# Side-chain swaps in a minibinder for a bacterial DUF4926 protein

The target was a bacterial DUF4926 domain-containing protein, or possibly one domain of it.

Target sequence: MLPDIGDIIELITSIPEKNLNAGLCGTVVHSHSNDIYEIEFTNEKGETMDFLSLHKKYFMVVWKSETKQWIPIAEQTSSLVAGMPDDVARQVLDFARFLSFRYRKTA

Starting minibinder: DDDDDDDDKSVEELREELYELWDEFIRKFKELPLDEVKLREAARELIRKVVRVLVNPGASKKTLKKYRKKLREAIEILTITIEIARAAQ

Nothing here was measured in the lab: all structures and effects on binding are computational predictions.

## 1. Phe29Ala + Val51Leu

The starting design was the first template. Phe29, in its first helix, rested on the target's Ile5, while Val51, in its second, sat against the target's Gly6, Ile8 and Trp63. Swapping both was predicted to be strongly deleterious, and the mutant had no reliable docked position. Alanine may have left a gap, or leucine may have crowded its neighbours, but the two effects could not be separated.

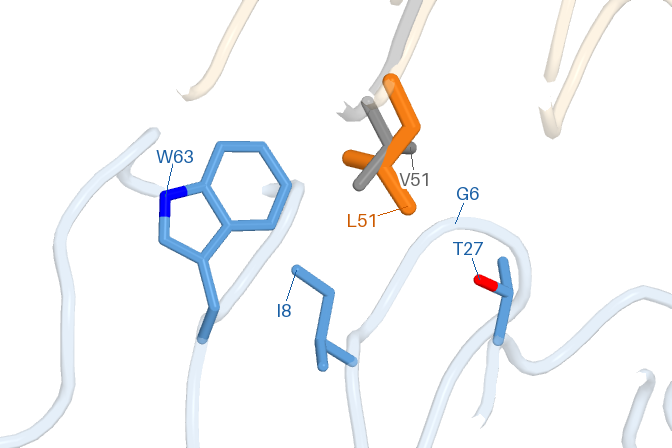
Val51Leu beside the target's Gly6, Ile8, Thr27 and Trp63, with the old side chain in gray, the new one in orange and target residues in blue. Only one of the repeated predictions is pictured each time, with dashes for its possible hydrogen bonds; only those that persist from model to model count as bonds in the text.

## 2. Arg44Leu

Arg44, in the binder's second helix, lay against Val29 on a target strand. With leucine there, the modelled interaction got weaker, and the complex could not be placed with confidence. Leucine might seem a natural partner for valine, but the site probably called for arginine's reach or charge too.

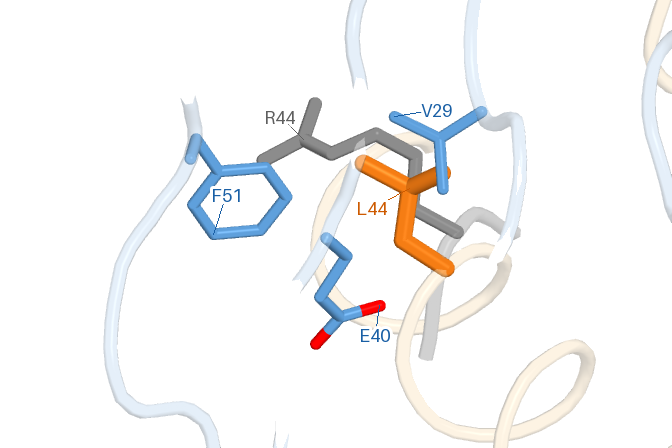
Arg44Leu near the target's Val29, Glu40 and Phe51.

## 3. Arg48Gln

One turn along, Arg48 touched the target's Glu40 and Thr42, forming a salt bridge with Glu40 and a hydrogen bond to the backbone of Gly46. The glutamine mutant ranked better and became the template.

Gln48 stayed against Glu40 and Thr42 and hydrogen-bonded to the target's Thr27 and the Glu40 backbone, while the binder's Val51 slipped off Gly6. The salt bridge was evidently dispensable, and a smaller, neutral residue may have fitted these strands more easily.

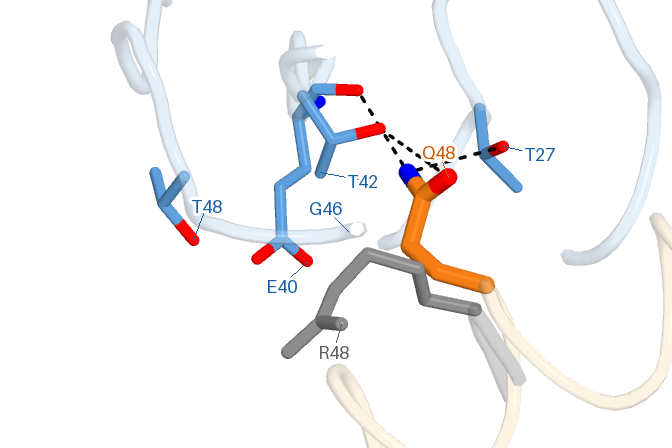
Arg48Gln among the target's Thr27, Glu40, Thr42, Gly46 and Thr48.

## 4. Trp22Phe

In the binder's first helix, Trp22 contacted the target's Gly6 and Lys68 and hydrogen-bonded to its Ser65. Phenylalanine ranked far worse, with no dependable binding arrangement. It has a smaller ring and lacks tryptophan's hydrogen-bonding NH, either of which could have mattered in this template.

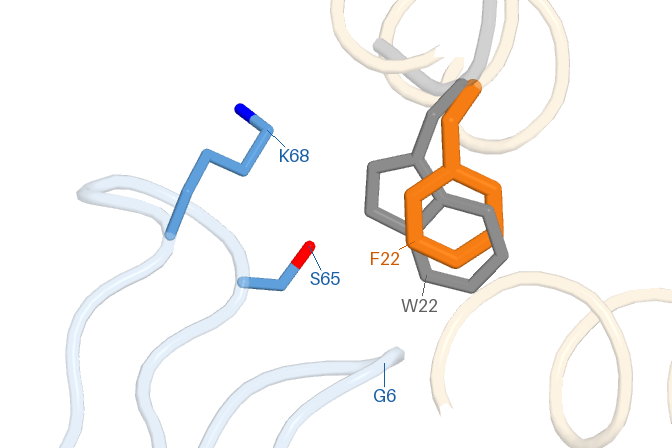
Trp22Phe, laid onto the earlier design's pose, with the target's Gly6, Ser65 and Lys68.

## 5. Leu54His

Leu54, in the binder's second helix, leaned on the target's Trp63. The swap to histidine was predicted to be deleterious. His54 still met Trp63, and the binder's Arg40 gained a hydrogen bond to the target's His30, but Trp22 lost touch with Lys68. A polar ring was probably a poorer companion for the tryptophan than a greasy leucine.

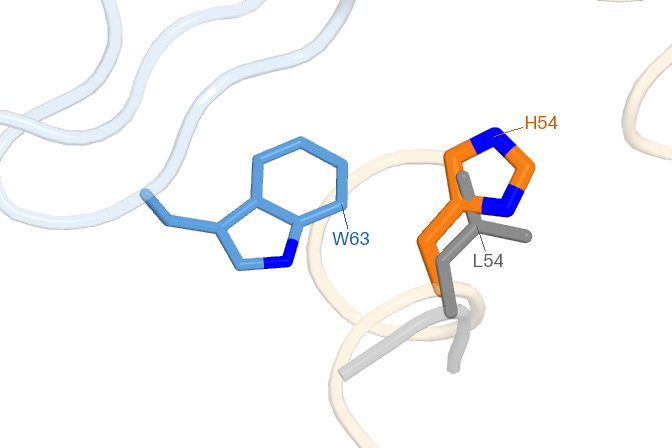
Leu54His against the target's Trp63.

## 6. Arg44Gly

In this template, Arg44 lay across the target's Val29 and Phe51. Removing its side chain weakened the modelled interaction. Gly44 only grazed the target's Val29 and Glu40; elsewhere, the binder's Arg40 bonded to His30 and its Trp22 left Lys68. Lost packing was a likely cause, and glycine also tends to loosen helices.

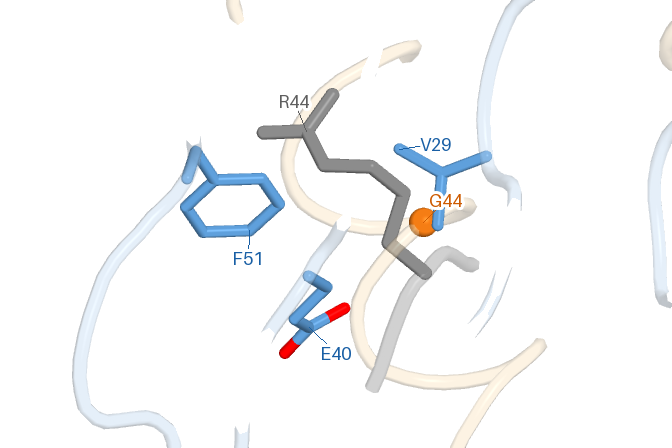
Arg44Gly with the target's Val29, Glu40 and Phe51.

## 7. Arg44Lys

This swap exchanged the arginine resting on the target's Val29 and Phe51 for another long, positive residue. The modelled interaction got stronger, and the mutant took over as the template.

Lys44 kept both contacts and added a salt bridge to the target's Glu38. Its carbon chain apparently covered the hydrophobic surface while placing its charge where the glutamate could use it better.

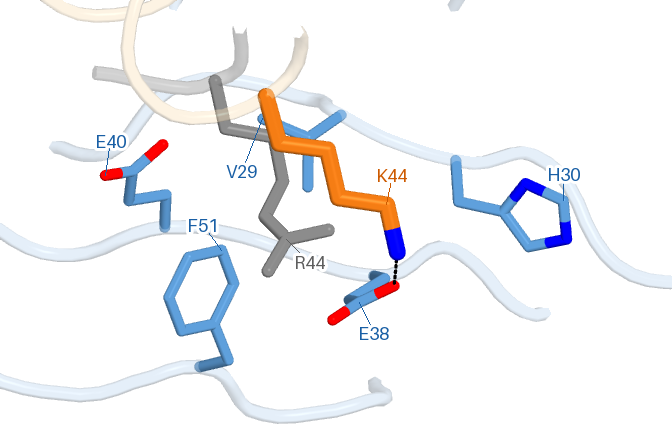
Arg44Lys among the target's Val29, His30, Glu38, Glu40 and Phe51.

## 8. Lys44Asn

The template's Lys44 spanned the target's Val29 and Phe51 and paired with its Glu38. Asparagine ranked far worse. Only the Val29 contact survived, presumably because a short, neutral amide could neither reach Phe51 nor form the salt bridge. Together with leucine and glycine, it suggested a need for length and positive charge here.

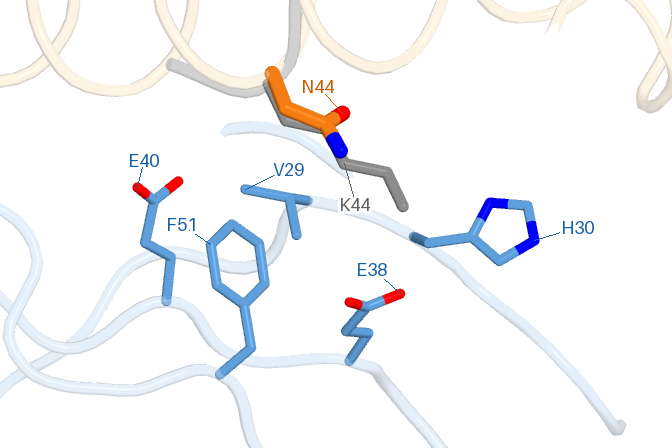
Lys44Asn with the target's Val29, His30, Glu38, Glu40 and Phe51.

## 9. Arg52Leu

Arg52, in the binder's second helix, touched Gly46 in a target loop. Leucine was predicted to be neutral, so the template stayed. Leu52 hardly reached Gly46, which implied that this contact had been contributing little.

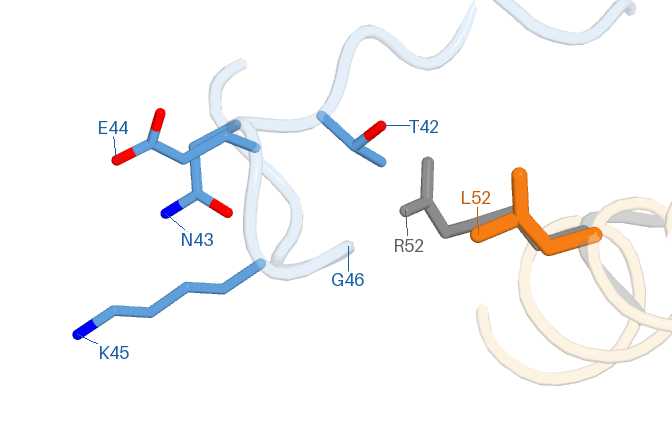
Arg52Leu beside the target's Thr42, Asn43, Glu44, Lys45 and Gly46.

## 10. Trp22Val

Valine replaced the binder tryptophan that sat against the target's Gly6 and Lys68 and bonded to its Ser65. The modelled interaction became much weaker, and no trustworthy pose emerged. Valine probably could not fill the vacated space, and its branching close to the backbone is a poor fit for a helix.

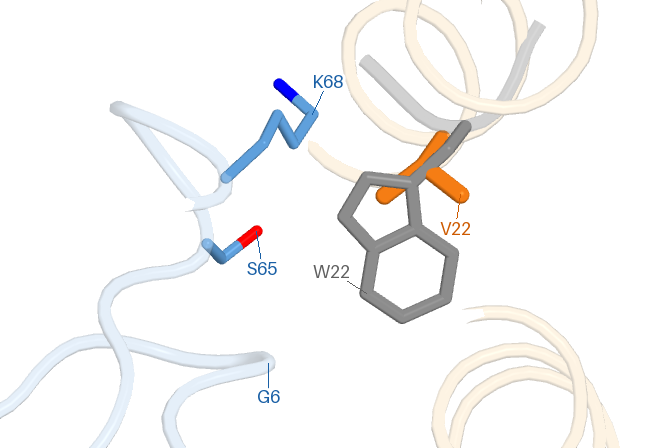
Trp22Val, overlaid on the earlier design's pose, near the target's Gly6, Ser65 and Lys68.

## 11. Arg40Gln

Arg40, in the binder's second helix, was hydrogen-bonded to the target's His30. The glutamine mutant ranked about the same and was not kept. Gln40 preserved the bond, while the binder's Phe29 picked up His30 and its Trp22 lost Lys68. The positive charge seemed unnecessary.

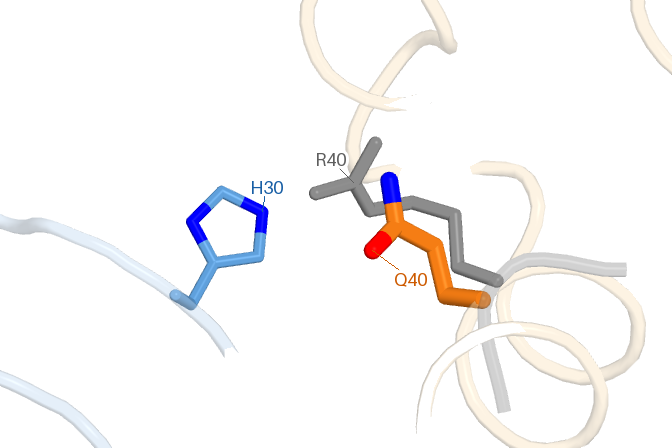
Arg40Gln next to the target's His30.

## 12. Tyr19Trp

Tyr19, in the binder's first helix, rested on the target's Lys68. Enlarging it to tryptophan was predicted to be strongly deleterious.

Trp19 reached the target's Trp63 and Ser65 as well as Lys68, and the binder's Lys44, Ile47 and Gln48 gained packing on Glu38, Ile5 and Thr27, respectively. However, the binder's Asp23 lost its salt bridge to Lys68, Trp22 left that same lysine, and Leu54 came off Trp63. The bulkier ring seemed to win its contacts by displacing more useful ones.

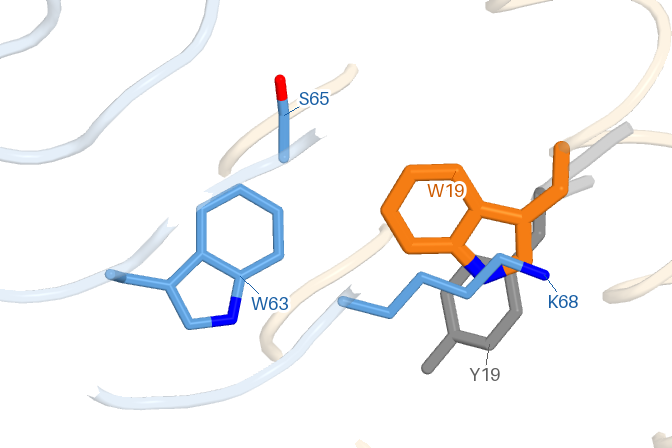
Tyr19Trp with the target's Trp63, Ser65 and Lys68.

## 13. Val55Ile

Val55, in the binder's second helix, nestled against the target's Ile8, Trp63 and Trp70. Isoleucine left the modelled interaction essentially unchanged, and valine stayed. The same partners remained in contact, so the patch appeared to have room for an extra carbon without rewarding it.

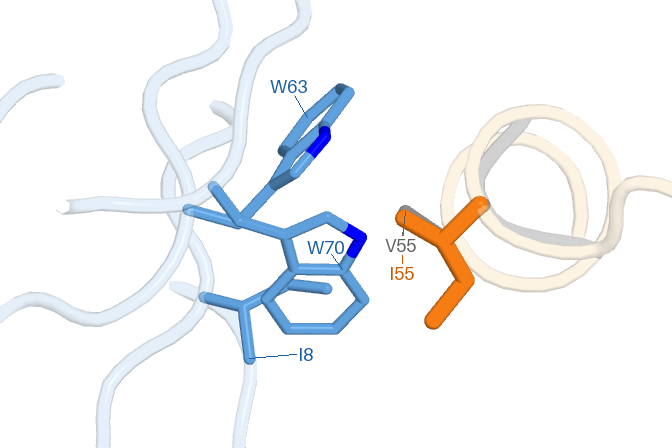
Val55Ile against the target's Ile8, Trp63 and Trp70.

## 14. Val55Thr

Here the valine facing the target's Ile8, Trp63 and Trp70 had a methyl group exchanged for a hydroxyl. The swap was predicted to be neutral and was not adopted. Thr55 kept the contacts, its valine-like shape perhaps making up for its polarity in this template.

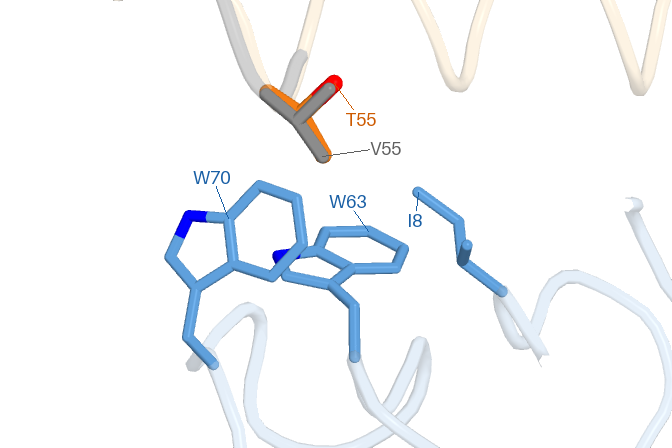
Val55Thr beside the target's Ile8, Trp63 and Trp70.

## 15. Trp22Phe + Gln48Ala

The binder's Trp22 lay against the target's Gly6 and Lys68 and bonded to Ser65. Its Gln48 touched the target's Glu40 and Thr42 and, in this template, bonded to the Gly46 backbone. With both made smaller, the mutant ranked better and became the template.

Phe22 only brushed the tryptophan's former partners, while Ala48 settled on the target's Thr27 and Glu40. The binder's Lys44 gained packing on Glu38, and its Leu54 on Lys68. Less bulk may have let the helices seat differently, but neither swap could be credited alone. Trp22Phe had ranked far worse in mutant 4, with Arg44 and Gln48 present, so its effect seemed to depend on its surroundings.

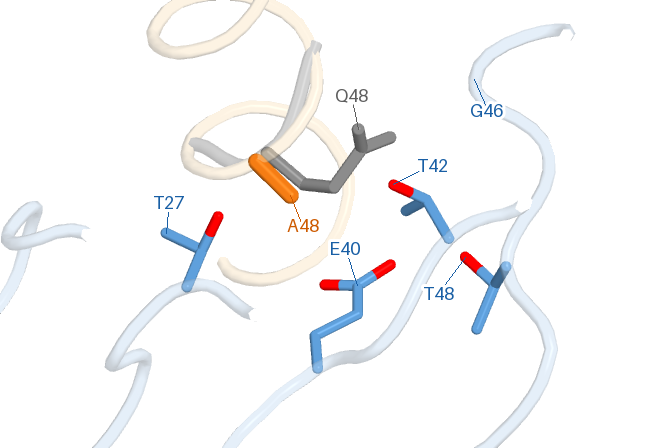
Gln48Ala among the target's Thr27, Glu40, Thr42, Gly46 and Thr48.

## 16. Arg40Gln + Arg52His

The binder's Arg40 bonded to the target's His30, while Arg52 touched Gly46 and now bonded to the backbone of the target's Glu44. Replacing both arginines made no real difference to the ranking, and the template was retained. Gln40 and His52 reproduced these contacts, suggesting that other polar residues could do the same work.

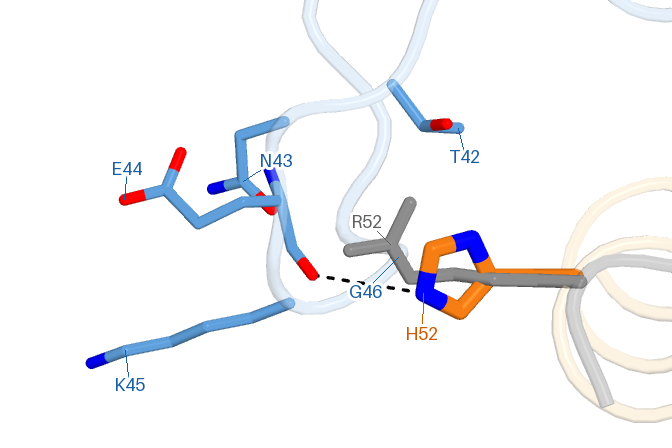
Arg52His by the target's Thr42, Asn43, Glu44, Lys45 and Gly46.

## 17. Val55Thr

Val55 still sat against the target's Ile8, Trp63 and Trp70, now in a binder carrying Phe22 and Ala48. In this setting, threonine made the modelled interaction much weaker.

Thr55 kept its partners, though the binder's Lys44 lost the target's Phe51. The contacts did not fully explain the contrast with mutant 14. Perhaps the trimmed template relied more on this hydrophobic patch, making a hydroxyl costlier.

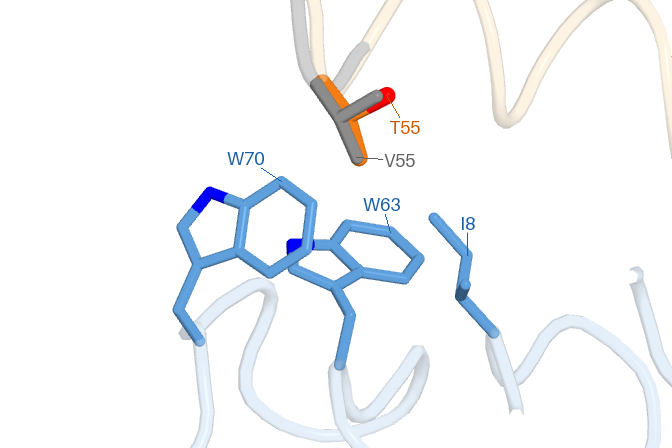
Val55Thr with the target's Ile8, Trp63 and Trp70.

## 18. Arg40Gln

The binder arginine bonded to the target's His30 was swapped on its own in the current template. Glutamine was predicted to be neutral and was not carried forward. Gln40 scarcely met His30, while the binder's Phe29 and Lys44 came into contact with it. The hydrogen bond was apparently minor, or those contacts compensated.

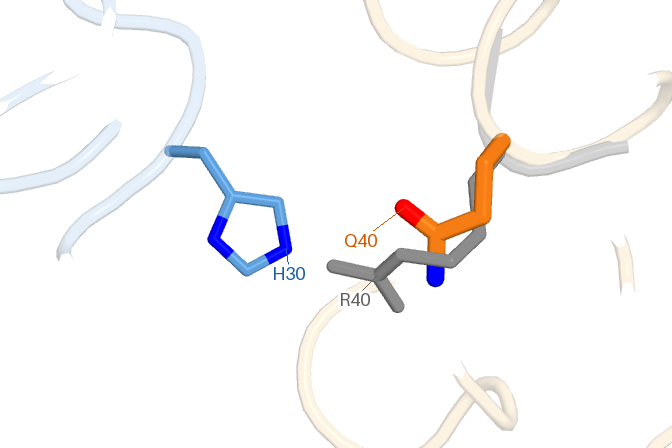
Arg40Gln near the target's His30.

## The final design and what the target wants

The best design was mutant 15, which differed from the start by Trp22Phe + Arg44Lys + Arg48Ala. It ranked far better than the starting minibinder, and its interface was predicted with confidence.

Final sequence: DDDDDDDDKSVEELREELYELFDEFIRKFKELPLDEVKLREAAKELIAKVVRVLVNPGASKKTLKKYRKKLREAIEILTITIEIARAAQ

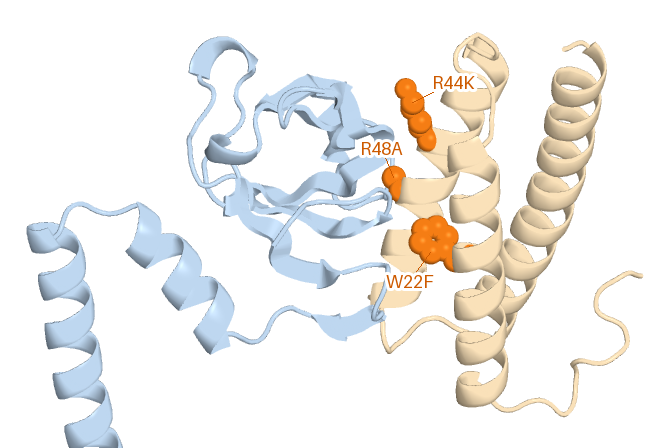
The whole final complex, with the target in pale blue, the binder in pale orange and side chains that differ from the start as orange spheres.

The predictions favored a hydrophobic face on the binder's second helix, with Val51, Leu54 and Val55 covering the target's patch around Ile8, Trp63 and Trp70. Polar residues were risky there: histidine at 54 ranked worse, and threonine at 55 was tolerated in only one template.

At binder position 44, they favored lysine, long enough to cross the target's Val29 and Phe51 and pair with Glu38. Shorter, uncharged residues were best avoided. Position 48 did not need its salt bridge: glutamine improved on arginine, and alanine served alongside Phe22. Positions 40 and 52 accepted the replacements tried.

On the first helix, the favored design kept Tyr19 and Asp23 on the target's Lys68, with Ile26, Phe29 and Lys30 on its Ile5 and Lys30 also paired with Asp4, though most of these were never tested alone. The predictions argued against tryptophan at 19, valine at 22 and Phe29Ala + Val51Leu together. They supported phenylalanine at 22 only in the company of Lys44 and Ala48, so a swap is worth rechecking whenever the template changes.